# Mutating a minibinder against the SurA PpiC domain

The target is the PpiC domain of the chaperone SurA from *Methylobacillus flagellatus*.

Target sequence: VDQTHVRHILIKLSEVVSELEAEQKINSIKERLDHGADFAELARQYSEDASANNGGDLGWTNAGDTVPAFEKAMNALDINEISAPVRTPFGWHIIQVLE

Starting binder: MKFTDFARELAKELMELEREYSGKGSEEAHREFLRKMREIYRRFRSRHPDVKGGYAALFRSTIMSAKSYKEARGFVHRFYEEFYPQ

All structures and outcomes here are computed predictions rather than measurements.

## Step 1: tyrosine 55 to methionine

With methionine replacing the binder's Tyr55, the design scores far above the start. From helix 3, the tyrosine touches target Thr66, Val67, Phe70, Phe90 and His93. Methionine keeps only Thr66, Phe70 and Phe90, while binder Phe79 newly reaches target Val67 and Phe90. A flexible, nonpolar chain probably fits this largely hydrophobic patch better than a rigid ring bearing a hydroxyl. This variant becomes the running best.

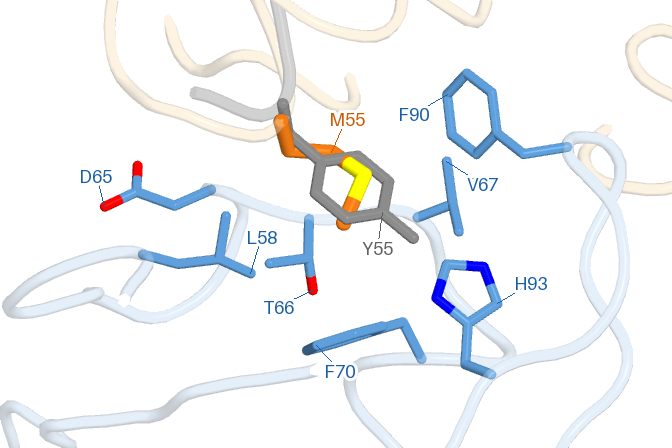
Tyrosine 55 to methionine, with the old side chain gray, the new one orange, and target residues including Thr66, Phe70 and Phe90 blue. Dashes in these pictures mark polar contacts in a single prediction; the text goes by what most predictions agree on, which may be fewer bonds.

## Step 2: phenylalanine 79 to leucine

Leucine at position 79, in helix 4, scores above the running best and is carried forward. It keeps the ring's contact with target Pro89 but gives up Val67 and Phe90. Meanwhile, binder Phe75 regains target Pro89 and binder Glu82 settles against target Ala69, suggesting that the smaller residue helps its neighbors fit.

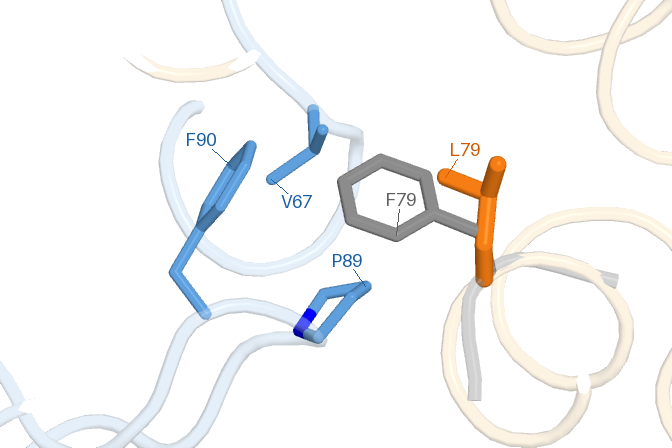
Phenylalanine 79 to leucine, beside target Val67, Pro89 and Phe90.

## Step 3: phenylalanine 3 to serine

The Ser3 variant scores far below the running best. In helix 1, Phe3 lies along target Asp65, Thr66 and Val67 and makes a backbone hydrogen bond with target Gly64. Serine only grazes this loop, and the binder shifts so that its Ala7 bonds to Gly64 instead. The ring appears to hold the helix in register.

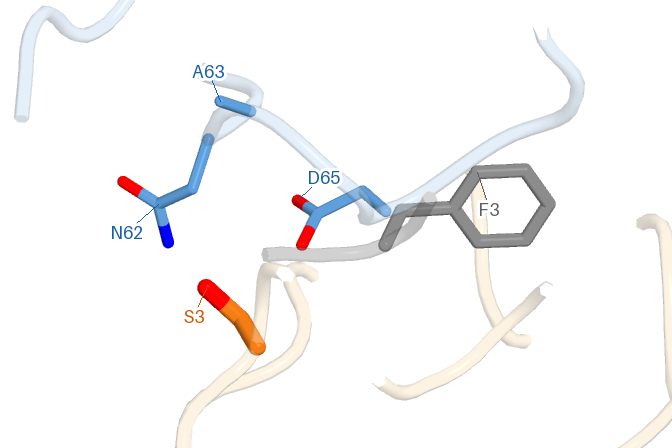
Phenylalanine 3 to serine, with the binders overlaid near target Asn62, Ala63 and Asp65.

## Step 4: phenylalanine 3 to histidine

Histidine here also scores far below phenylalanine. It merely brushes target Ala63, losing both the packing and the bond to target Gly64. A smaller, polar ring seems a poor substitute.

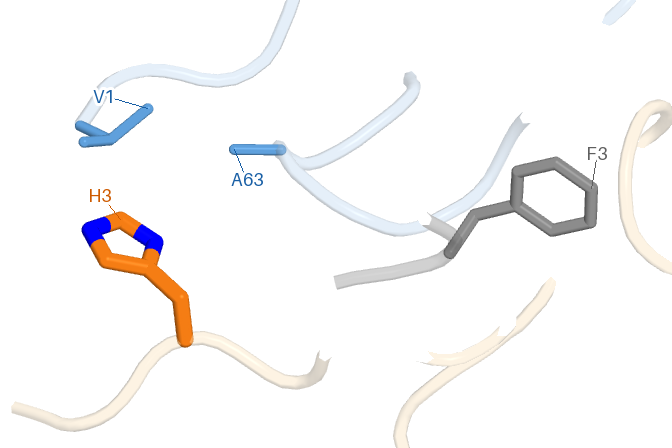
Phenylalanine 3 to histidine, with the binders overlaid near target Val1 and Ala63.

## Step 5: phenylalanine 3 to glutamine

With Gln3, the design scores far below the running best. The backbone bond to target Gly64 and the contact with Asp65 survive, but those with Thr66 and Val67 do not. The bond is apparently insufficient without nonpolar packing beside it.

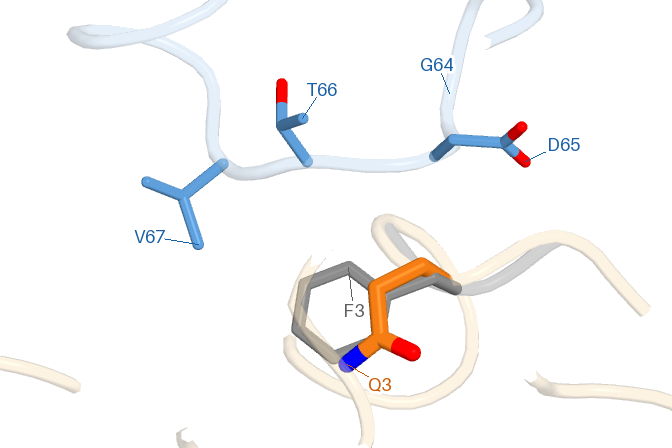
Phenylalanine 3 to glutamine, along target Gly64 through Val67.

## Step 6: phenylalanine 3 to tyrosine

Tyrosine at position 3 scores below phenylalanine. It retains all of the ring's contacts, although binder Lys2 leaves target Gly64. The contacts explain little here; the added hydroxyl may be awkward to accommodate.

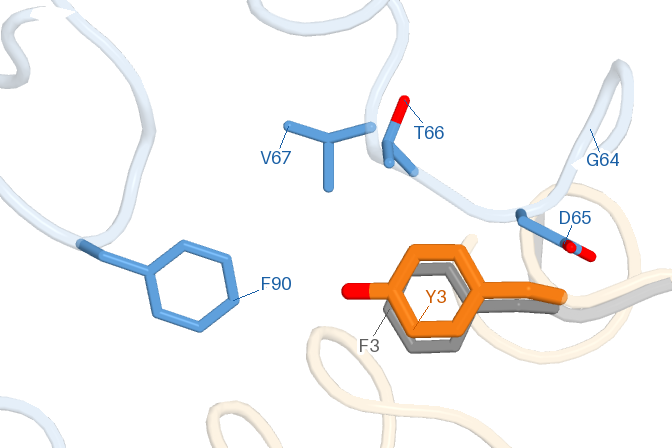
Phenylalanine 3 to tyrosine, with target Gly64 through Val67 and Phe90.

## Step 7: threonine 4 to valine

Valine at position 4 scores about level with the running best, so threonine stays. Both touch target Gly64 and bond to its backbone, and valine also reaches target Pro68. The bond uses the binder's main chain, which may explain why the hydroxyl is dispensable.

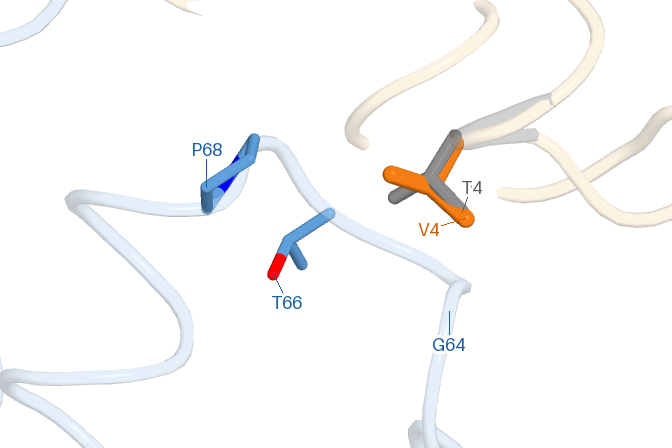
Threonine 4 to valine, near target Gly64, Thr66 and Pro68.

## Step 8: valine 51 to leucine, threonine 62 to valine, glutamate 82 to phenylalanine

Together, Leu51, Val62 and Phe82 score below the running best. Loop position 51 has no lasting target contact in either form. The other two keep their packing, but position 62 loses its hydrogen bond to target Lys12, and position 82 its bond to the backbone of target Ala69. Either loss could matter, though the effects cannot be separated.

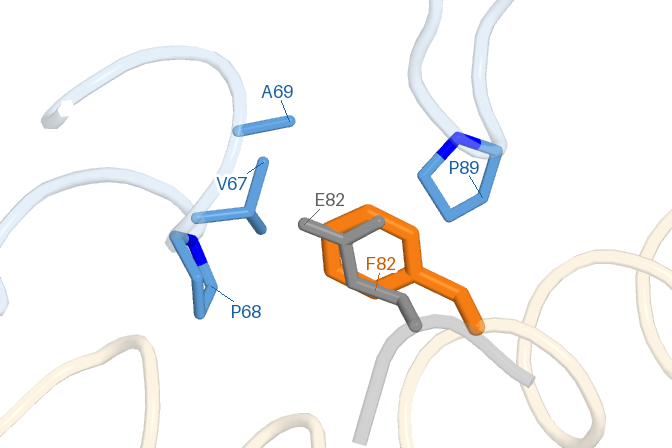
Glutamate 82 to phenylalanine, among target Val67, Pro68, Ala69 and Pro89.

## Step 9: leucine 58 to tyrosine, threonine 62 to isoleucine, glutamate 82 to aspartate

A binder carrying Tyr58, Ile62 and Asp82 scores far below the running best. Tyrosine keeps leucine's contacts with target Leu10 and Phe90 and adds hydrogen bonds to His8 and Asp49. However, isoleucine cannot bond to target Lys12, and the shorter aspartate no longer reaches target Val67. Extra hydrogen bonds do not guarantee a gain, and no single mutation can be blamed.

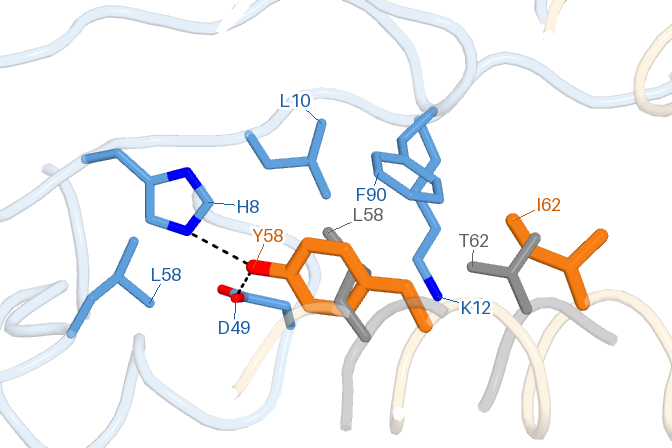
Leucine 58 to tyrosine and threonine 62 to isoleucine, with target His8, Leu10, Lys12, Asp49 and Phe90.

## Step 10: phenylalanine 59 to valine

The Val59 variant scores about the same as the running best and is not kept. Like the ring it replaces in helix 3, valine rests against target Phe90, so this contact does not seem to need an aromatic partner.

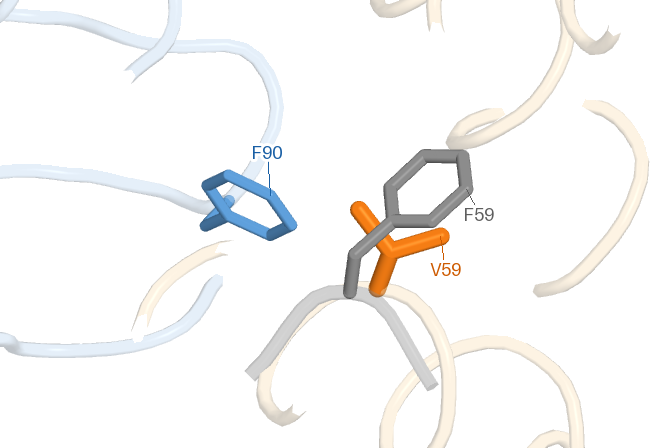
Phenylalanine 59 to valine, beside target Phe90.

## Step 11: leucine 58 to glutamine

Glutamine at binder position 58 scores below leucine. It still touches target Leu10 and Phe90, but nearby binder Thr62 loses both its bond to target Lys12 and its contact with Phe90. A polar amide probably suits these hydrophobic partners less well.

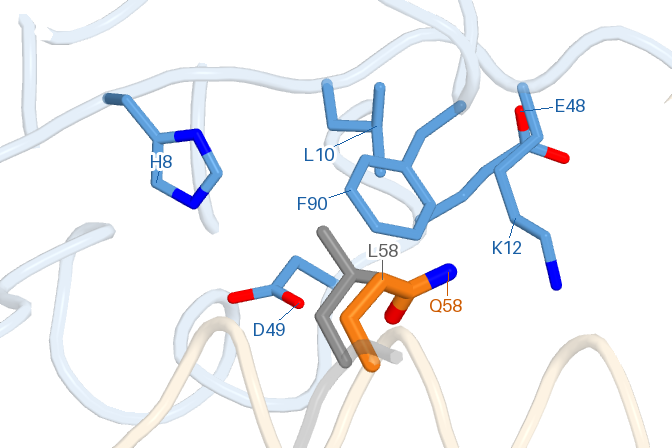
Leucine 58 to glutamine, near target Leu10, Lys12 and Phe90.

## Step 12: phenylalanine 3 to arginine

With arginine at position 3, the design scores far below the running best. Arginine touches target Asn62 and forms a salt bridge with Asp65, but abandons Thr66 and Val67. Binder positions 3 and 4 both lose their backbone bonds to target Gly64. The charge pair apparently cannot make up for this lost anchoring.

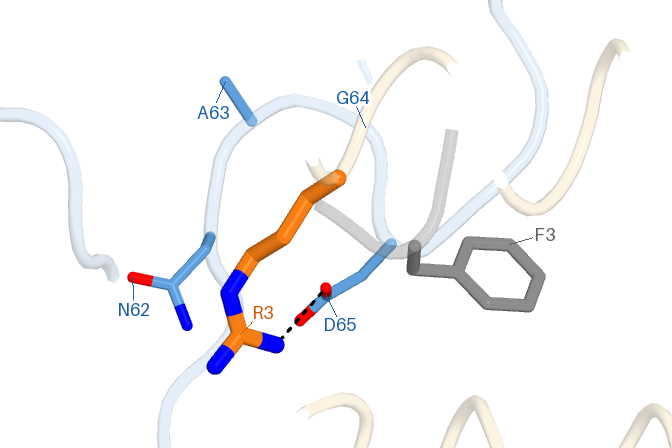
Phenylalanine 3 to arginine, with the binders overlaid near target Asn62 through Asp65.

## Step 13: phenylalanine 75 to methionine

The Met75 variant scores below the running best. From helix 4, phenylalanine covers target Pro89 and Phe90, whereas methionine finds no stable partner. A flat aromatic face likely suits those two rings better than a flexible chain.

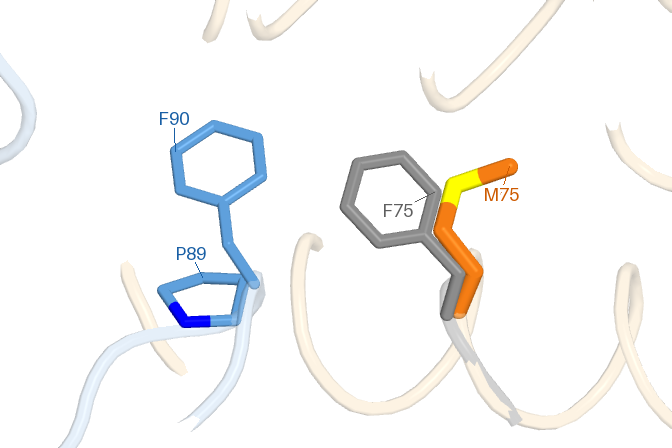
Phenylalanine 75 to methionine, beside target Pro89 and Phe90.

## Step 14: arginine 78 to methionine

At position 78, methionine scores below arginine. It removes a positive charge close to target Arg87 and still touches Arg87 and Pro89. Yet it loses target Leu13 and the hydrogen bond to Pro89's backbone, interactions that may outweigh the repulsion.

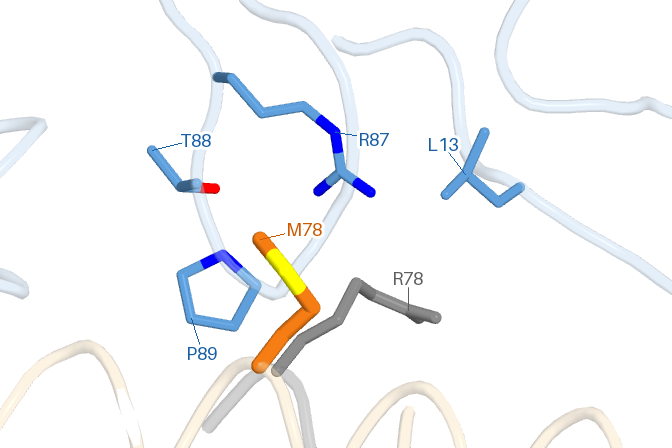
Arginine 78 to methionine, with target Leu13, Arg87 and Pro89.

## Step 15: phenylalanine 3 to leucine, glutamate 71 to histidine, phenylalanine 83 to alanine

The combination of Leu3, His71 and Ala83 scores below the running best. Leucine keeps the bond to target Gly64 but misses Val67, and alanine loses the ring's contact with target Pro68. Histidine stays on target Ser14 while removing a negative charge near Glu15. Lost packing may outweigh that relief, but the individual effects are unresolved.

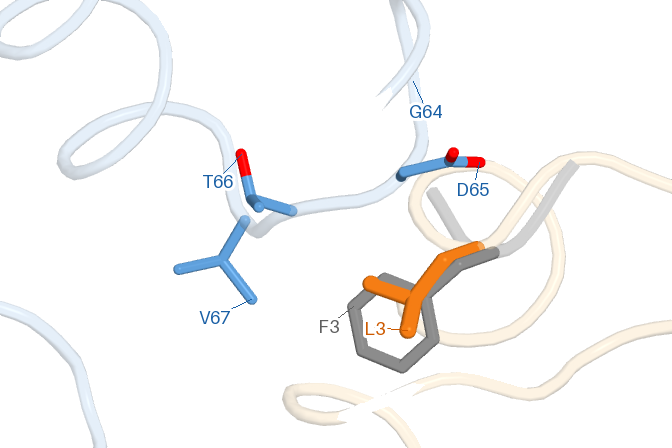
Phenylalanine 3 to leucine, along target Gly64 through Val67.

## Step 16: leucine 79 to lysine

Lysine at position 79 scores far below the running best. Leucine rests on target Pro89, but the lysine variant cannot be placed reliably, so its contacts are unknown. Burying a charge against this nonpolar surface is a plausible cost.

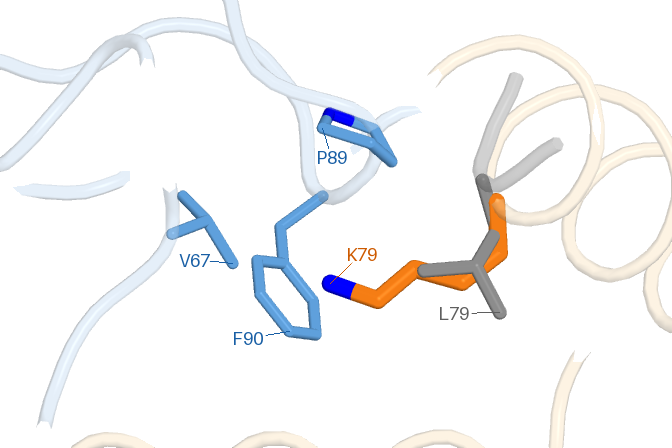
Leucine 79 to lysine, with target Val67, Pro89 and Phe90.

## Step 17: glutamate 82 to tryptophan

With Trp82, the binder scores far below the running best. Tryptophan still touches target Ala69 and Pro89, but loses Val67, Pro68 and the bond to Ala69's backbone. As with phenylalanine in step 8, a bulky ring seems unable to replace a carboxylate that accepts a hydrogen bond.

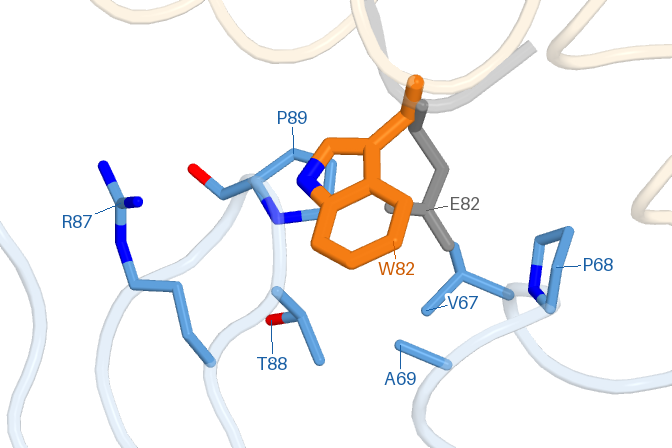
Glutamate 82 to tryptophan, among target Val67, Pro68, Ala69 and Pro89.

## Step 18: aspartate 5 to glutamate, phenylalanine 59 to leucine, alanine 66 to isoleucine

Introduced together, Glu5, Leu59 and Ile66 score above the running best, and all are kept. Binder positions 5 and 66 make no lasting target contact before or after, and position 59 stays against target Phe90. Binder Leu58 gains target Asp49, while binder Lys2 leaves target Gly64. These small changes do not explain the gain, which belongs to the set as a whole.

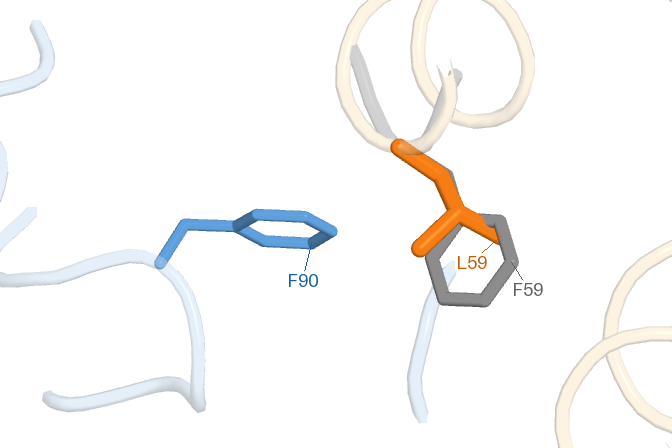
Phenylalanine 59 to leucine, beside target Phe90.

## The resulting design

The overall best comes from step 18 and scores far above the start. It carries the new residues Glu5, Met55, Leu59, Ile66 and Leu79.

Final binder: MKFTEFARELAKELMELEREYSGKGSEEAHREFLRKMREIYRRFRSRHPDVKGGMAALLRSTIMSIKSYKEARGFVHRLYEEFYPQ

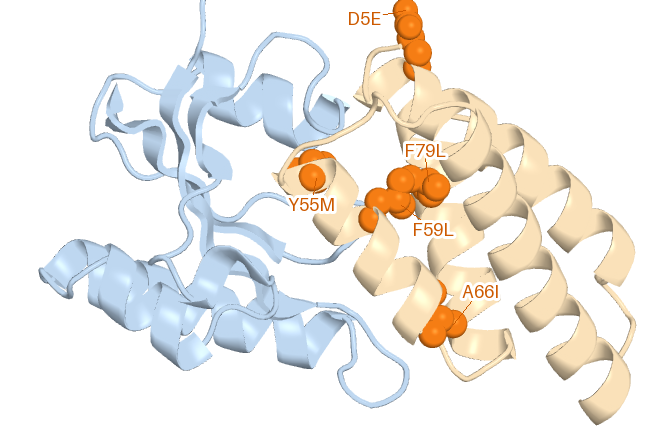
The final complex, with the target pale blue, the binder pale orange, and side chains that differ from the start as orange spheres.

## What this target wants from a binder

The predictions favor closely fitted nonpolar side chains. Binder Met55 suits the patch formed by target Thr66, Phe70 and Phe90, and binder Leu79 suits target Pro89; both outscore larger rings. Elsewhere, rings are preferred: binder Phe3 along target Asp65 through Val67, and binder Phe75 over target Pro89 and Phe90. Leucine is favored at binder position 58, while position 59 tolerates different hydrophobic sizes.

The favored designs surround this packing with hydrogen bonds. The binder's backbone at positions 3 and 4 pairs with target Gly64, and binder Thr62 bonds to target Lys12, though that threonine is never tested alone. Binder Arg78 and Glu82 engage the target backbone at Pro89 and Ala69, respectively.

For stronger predicted binding, avoid polar or charged replacements at binder positions 3, 58 and 79, and do not trade the hydrogen-bonding side chains at 78 and 82 for nonpolar bulk.